# Designing a minibinder for a bacterial PilZ domain-containing protein

Target sequence: MAYTGPERRRYPRIDGRFVVSYRLLDDENNVDVTQTKNLSIGGLLFTTNRPFEVGSNIALEIRLPYDRSPIMLICKVVDSREITKNLIYDTRVKFIATDKRHIKTLSQTVDFYLKKGDTK

Starting binder: DERKLLWEIGDFAQEQLEKFEKGLTADELLEDVKRFMRERGYDVNDEEIIKKILQTLILFYYSSDNPDEKFLEILKKVLEAFGLDSSEYIRINQ

Here is the predicted structure of the unmutated complex.
């Protein structure tokens, strides 16, 4: 029973539209830009213009409000779901091999948005 | 250089979606695209940059909480103003 437990709010998710750049880890020349739909300390959901195979590794950079420069996250694809046929996909990743500082930055961002609620 | 441009295009796309919620028109979006390109030293007729900007706007539209099809109508008009075939970039729902 792999997925039913951990995603039940052990890692709170915030709905946030953060700009990300991304590429397959083994494809340095195909960097692209998009934005997230949501974020947690363990992963994120972002919109892509093609599907990604489950298990693919993605190098992703995200700019968060507390840092001046983007942070690098190494991710593994857990799902890529078609939203618009052959055009738009929601791709979900989990973070792997993550630097301790990046986890702290992610946690601070998540905590800030959870405490702020919806305004300001 | 190419990475900087991608980040700037992403920021631009977010800004235009915010402007759309406040009443952005097709003419205003068209001028914003041209200004974005001029400020960065690109030929305003550079089709590769235009296509990337507009494709990114479409992607950000589909990632929105409540996508409003009026934005696709604006994008269609802007694509046509640049002489691009809107059917290559915008699809009717499935």
């Amino acid at each position: 029973m792999a997925y039913t437990g951990p995603e039940r709010r052990r890692y709170p998710r915030i709905d946030g539209r953060f700009v990300v750049s991304y590429r397959l880890l083994d494809d340095e020349n195909n960097v692209d830009v998009t934005q997230t739909k949501n974020l947690s300390i363990g992963g994120l959901l972002f919109t892509t213009n093609r599907p990604f195979e489950v298990g693919s590794n993605i190098a992703l950079e995200i700019r968060l409000p507390y840092d001046r420069s983007p942070i690098m996250l190494i991710c593994k694809v857990v799902d890529s779901r078609e939203i618009t046929k052959n055009l738009i996909y929601d791709t979900r990743v989990k973070f792997i091999a993550t630097d301790k500082r990046h986890i702290k930055t992610l946690s601070q961002t998540v905590d800030f948005y959870l405490k702020k609620g919806d305004t300001k | 250089d190419e990475r900087k441009l991608l980040w700037e295009i992403g920021d631009f796309a977010q800004e235009q979606l915010e402007k759309f919620e406040k009443g952005l028109t097709a003419d205003e979006l068209l001028e914003d695209v041209k200004r974005f390109m001029r400020e960065r030293g690109y030929d305003v007729n550079d089709e590769e940059i235009i296509k990337k900007i507009l494709q990114t706007l479409i992607l950000f539209y589909y990632s929105s909480d409540n996508p409003d099809e009026k934005f696709l109508e604006i994008l269609k008009k802007v694509l046509e103003a640049f002489g691009l075939d809107s059917s290559e970039y915008i699809r009717i729902n499935q």

All structures and changes in binding described here are computed, not measured.

## The binder's tail and helix 3

What does I90V do in the binder's tail, where I90 makes no steady target contact?

The ranking is about the same. V90 also stays off the target, which probably explains the indifference. The starting design remains the current lead.

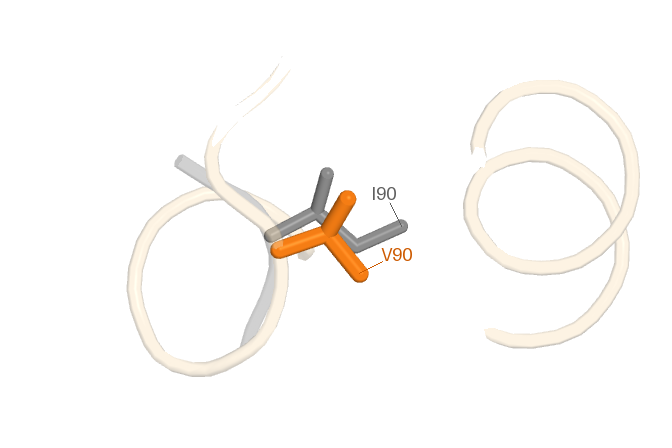
Close-up of I90V with no target residue near enough to draw; close-ups show the old side chain in gray, the new in orange and target residues in blue. Only one of the repeated predictions is pictured each time, with dashes for its possible hydrogen bonds; the text counts only contacts that most of the models share.

How does F60Y fare in helix 3, where F60 packs on target V19, T34 and Q35 and hydrogen-bonds to Q35 through the backbone?

It is a poorer predicted binder. Y60 keeps the packing on T34 and Q35 but loses V19 and the hydrogen bond. The added hydroxyl may not fit this snug site.

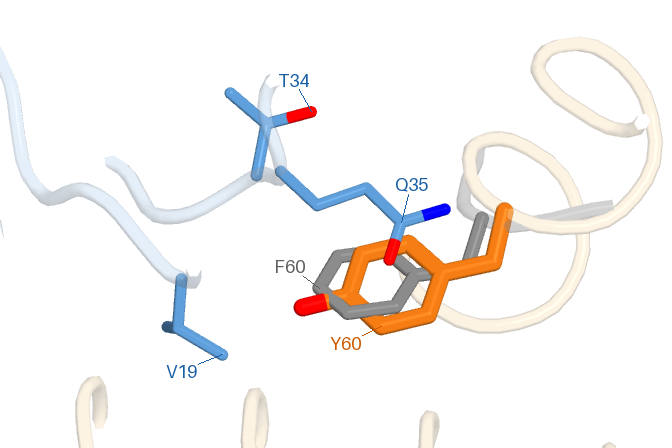
F60Y with target V19, T34 and Q35.

What about Y62D, replacing a helix 3 ring that rests on target I88?

The modelled interaction gets much weaker. D62 still reaches I88, but binder L59 and S63 lose some packing. A small, charged carboxylate is probably a poor cover for this hydrophobic side chain.

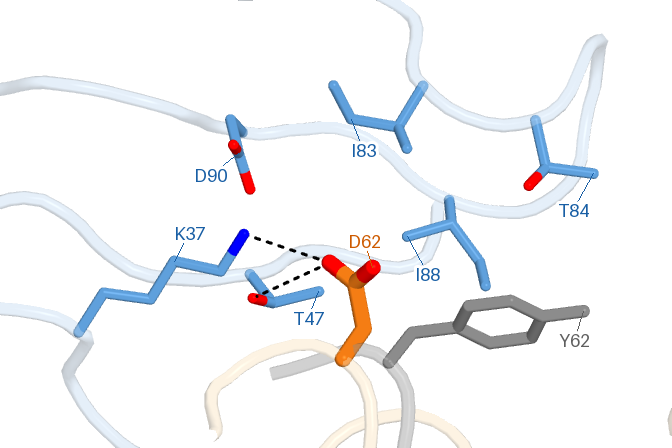
Y62D with target residues including T47, I83 and I88.

## Helices 1 and 3 along the target's strands

In helix 1, Q14 packs on target V19 and hydrogen-bonds to Q35 and the R17 backbone. What follows from Q14H?

It ranks far worse. H14 only grazes those residues, suggesting that a rigid ring cannot reach where the flexible amide does.

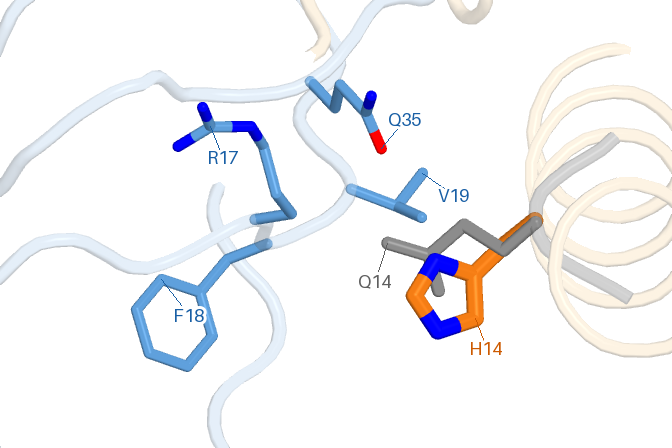
Q14H with target R17, F18, V19 and Q35.

What happens with D11F, where helix 1 forms a salt bridge to target R63?

Predicted affinity hardly moves. F11 packs on target V19 and R63, while binder F60 loses V19. The new packing may roughly repay what is lost.

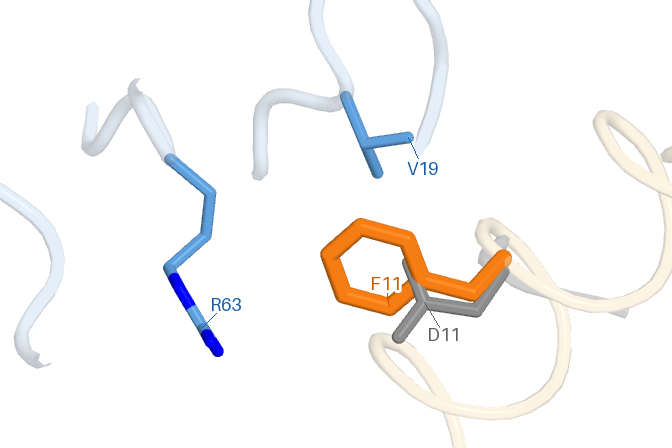
D11F with target V19 and R63.

L59 in helix 3 packs on target T34, T47 and T48, and the terminal Q94 brushes T84 and K85. How does L59F+Q94K compare?

The pair is strongly disfavored by the calculation. F59 adds target N49 and I88, and K94 has no steady contact, but binder Q14 and S63 lose their hydrogen bonds to target Q35. The larger ring may shift the helix, though neither mutation is tested alone.

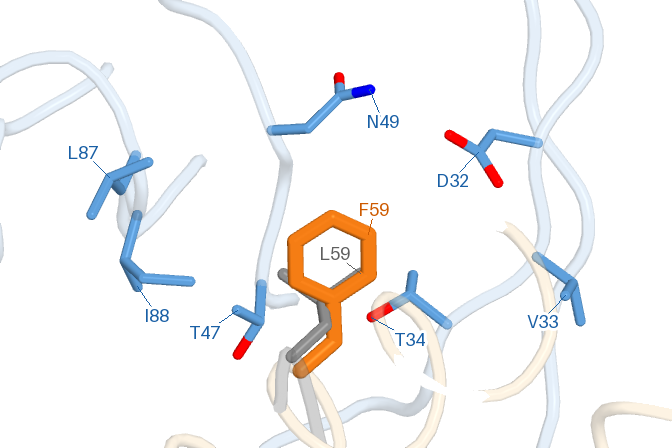
L59F with target residues including T34, T47, N49 and I88.

W7 in helix 1 lies across target V19, V20, S21, E61, I62, R63 and P70. What does W7F+Q14M do to it and to the hydrogen-bonding Q14?

The variant is expected to reduce affinity. F7 loses target I62, while M14 packs on target R17, F18, V19 and Q35 without hydrogen bonds. Either the smaller ring or the missing amide could contribute.

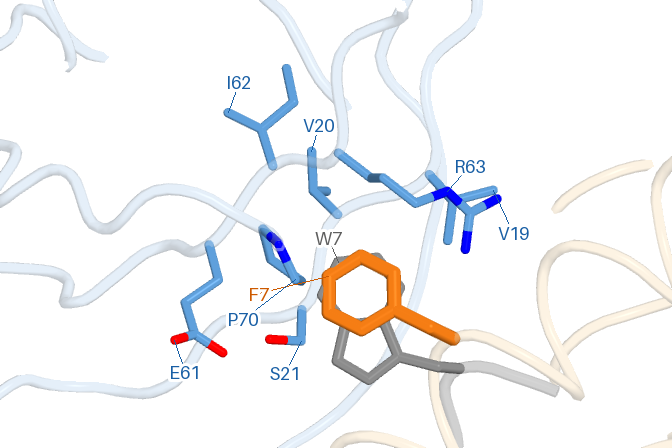
W7F with target V19 to S21, E61 to R63 and P70.

R3 in helix 1 skims target E61, and K52 in helix 3 forms a salt bridge with target D32. What comes of R3M+K52N?

The modelled interaction gets weaker. M3 packs on target V31, and N52 has no steady partner. Removing positive charges near acidic residues is a plausible cause.

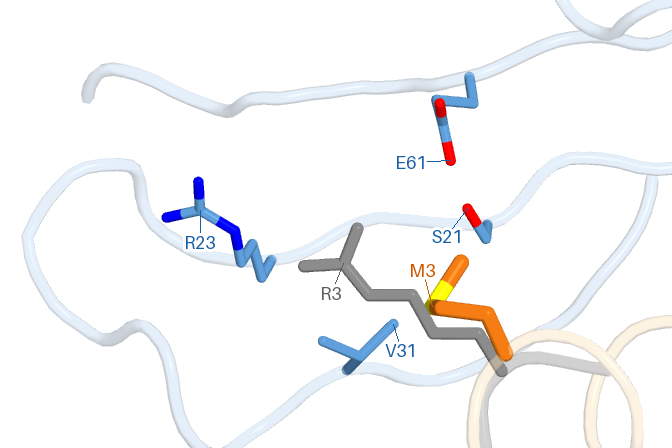
R3M with target S21, R23, V31 and E61.

How does L6F rank, given that L6 in helix 1 lies against target V31, D32 and V33?

It ranks worse. F6 touches the same residues, so the contacts explain little; a stiff ring may sit less comfortably against this strand.

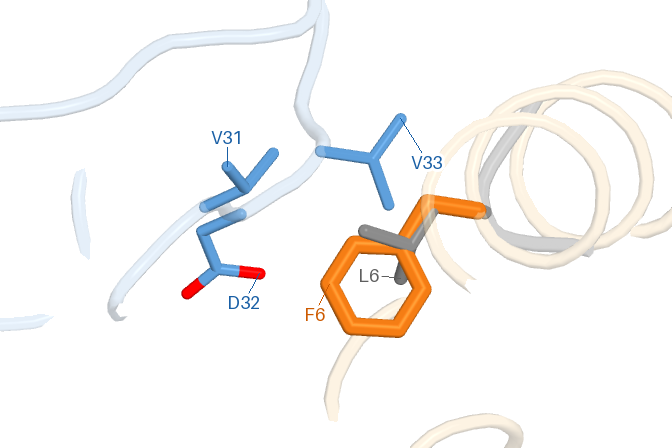
L6F with target V31, D32 and V33.

## The loop after helix 3 and the neighboring helices

D65, in the binder loop after helix 3, forms a salt bridge with target R17. What is the effect of D65K?

It is expected to enhance affinity and becomes the current lead, so later variants carry K65. The bridge is gone, and K65 only lightly touches target D15 and R17. A positive charge may suit the acidic D15, although such faint contacts leave the reason uncertain.

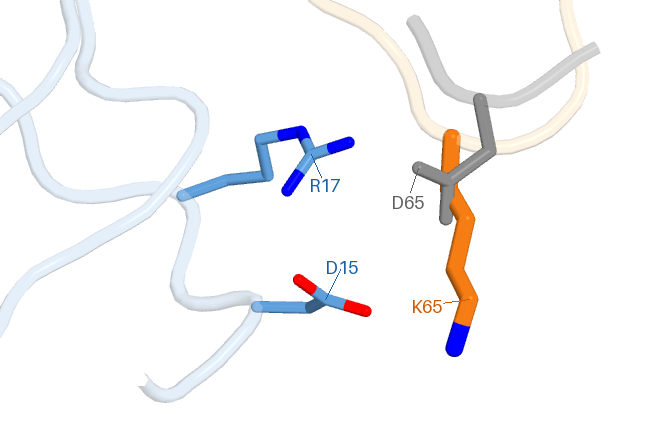
D65K with target D15 and R17.

What does D11E+Y62W do to the salt bridge with target R63 and the packing on target I88?

This variant is a poorer predicted binder than the current lead. E11 keeps the bridge and W62 adds target I83, but binder L6 loses target D32 and binder R91 loses target T84. The larger side chains may displace other contacts, with neither singled out.

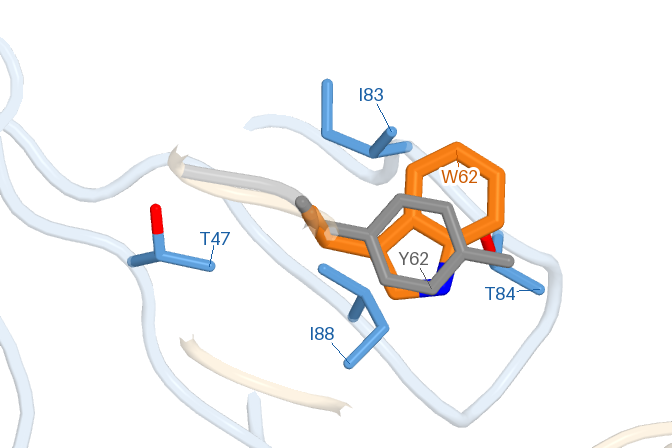
Y62W with target T47, I83, T84 and I88.

And K52L, at the lysine that pairs with target D32?

The calculation disfavors it. L52 finds no steady contact, and binder L6 also loses D32. Together with the earlier asparagine variant, this suggests that the charge pair is useful.

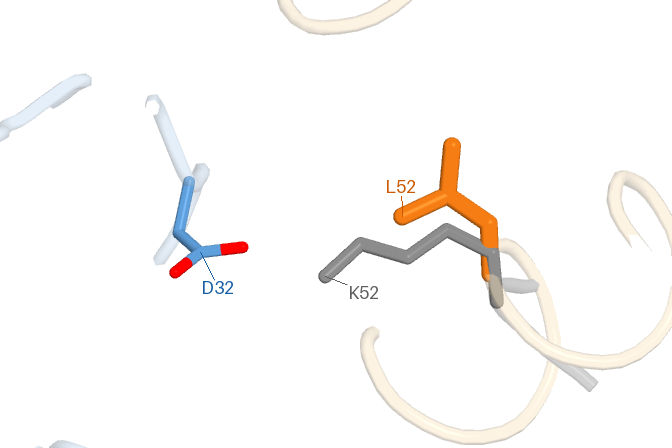
K52L with target D32.

L6 packs on target V31 to V33, while Q55 in helix 3 has no steady contact. Where does L6M+Q55R land?

It ranks about level with the current lead, which stays. M6 loses target V31, R55 grazes target N49, and binder T56 gains target V33. The binder's Q14 hydrogen bonds and K52 salt bridge disappear, and the contacts do not explain why this costs so little.

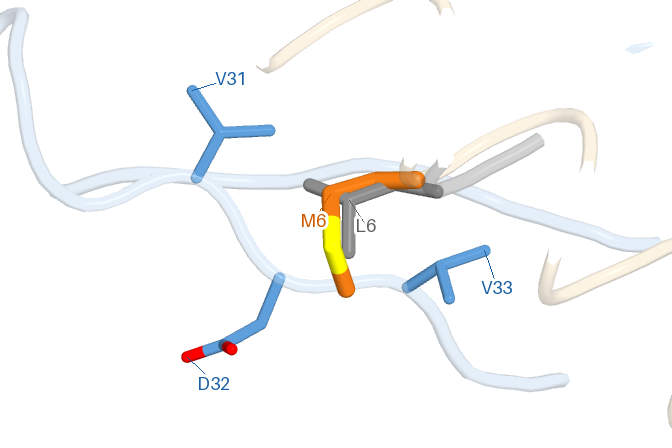
L6M with target V31, D32 and V33.

What about S64N, at a loop serine that only brushes target R17 and Q35?

It is expected to reduce affinity sharply. N64 still brushes R17, but binder Q14 and F60 lose hydrogen bonds to Q35, and binder S63 loses its backbone bond to R17. The small serine may let the end of helix 3 sit close to the target.

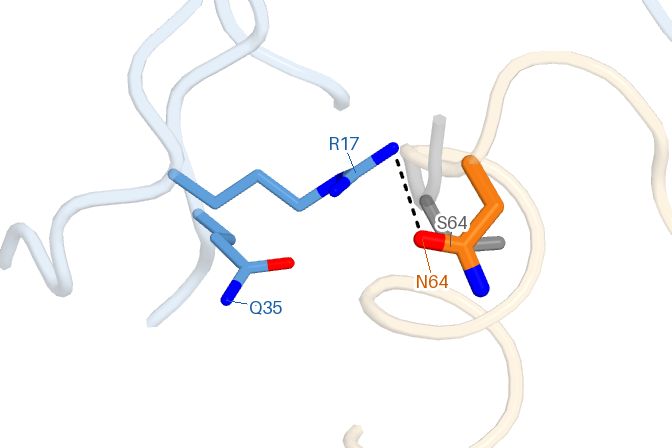
S64N with target R17 and Q35.

## Packing from helices 1 and 3

What does L6M+I58S do, combining the position on target V31 to V33 with a helix 3 isoleucine at the edge of target I88?

The modelled interaction gets stronger, and both mutations join the current lead. M6 and S58 keep their predecessors' contacts, while binder Q55, T56 and L59 gain packing on target N49, V33 and T34, respectively. Binder Q14 loses its hydrogen bonds, as does the F60 backbone. Helix 3 may settle into a closer fit, but neither mutation can be credited alone.

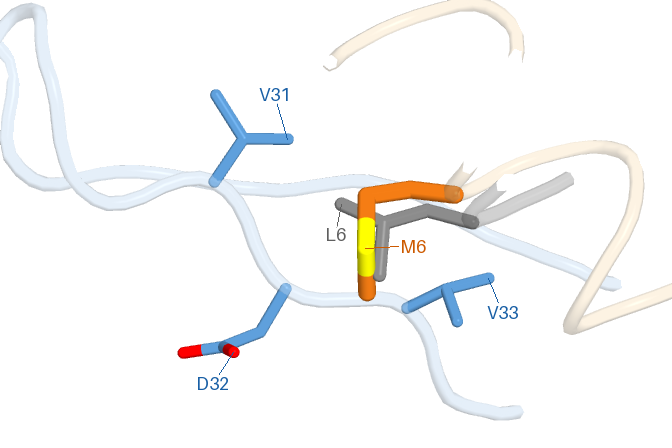
L6M with target V31, D32 and V33.

How does W7F+Y62H compare, changing the rings on the target's V19 to S21 patch and on target I88?

Predicted binding is essentially unchanged, and the current lead stays. F7 again loses target I62, H62 keeps I88, and the hydrogen bonds from binder Q14 and F60 return. Those bonds may offset the smaller rings.

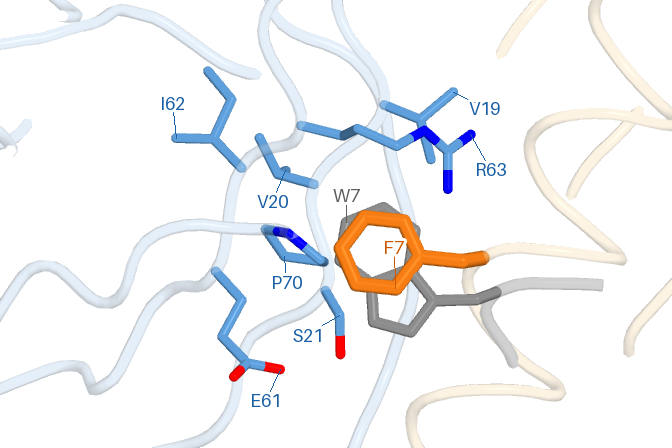
W7F with target V19 to S21, E61 to R63 and P70.

Does E8R matter, at a helix 1 position with no steady target contact?

It ranks about the same and is not kept. R8 has no steady partner either, which probably makes the charge reversal unimportant.

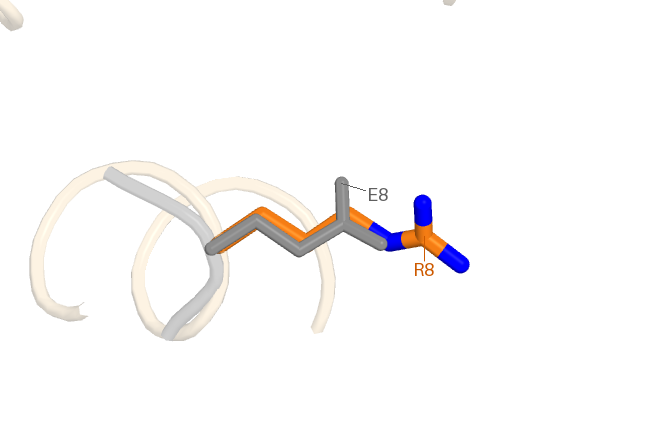
E8R, with no target residue near enough to draw.

## The resulting interface

The best design carries L6M+I58S+D65K and ranks far better than the start, with a confidently predicted interface. In this model, binder K65 packs on target D15 and R17 and hydrogen-bonds to the D15 backbone, while binder R3 forms a salt bridge with target E61.

Final binder: DERKLMWEIGDFAQEQLEKFEKGLTADELLEDVKRFMRERGYDVNDEEIIKKILQTLSLFYYSSKNPDEKFLEILKKVLEAFGLDSSEYIRINQ

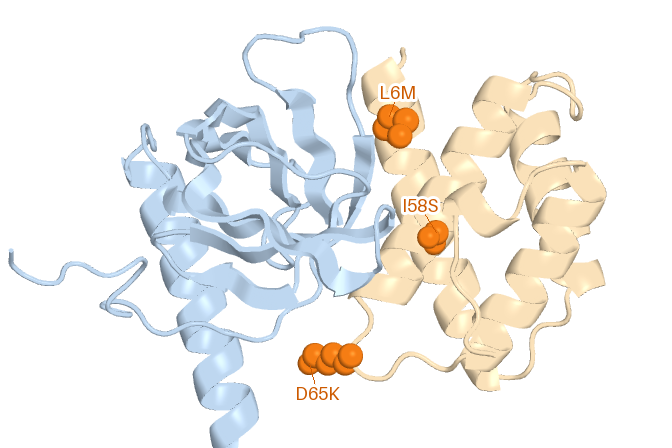
The final complex, with the target in pale blue, the binder in pale orange and side chains that differ from the start as orange spheres.

What does this target want from a binder? The predictions favor close packing on its strands. On helix 1, that means an aromatic ring at 7 over target V19 to S21 and E61 to R63, and leucine or methionine at 6 against target V31 to V33. On helix 3, it means leucine at 59 by target T34 and T47, phenylalanine at 60 by target V19 and Q35, and a ring at 62 on target I88. Binder S63, never varied, supplies hydrogen bonds to target R17 and Q35.

Around this core, the calculation prefers lysine at 65 near target D15, lysine at 52 near target D32, glutamine at 14 and serine at 64, although K52 and Q14 show no steady contacts in the final model. Serine at 58 is favored together with M6, and positions 8, 11 and 90 tolerate the single mutations tried.

The predictions argue against aspartate at 62, histidine at 14, asparagine at 64 and leucine at 52. Extra bulk at 6 or 60 is also disfavored, and possibly at 59, even when the larger side chain reaches more of the target.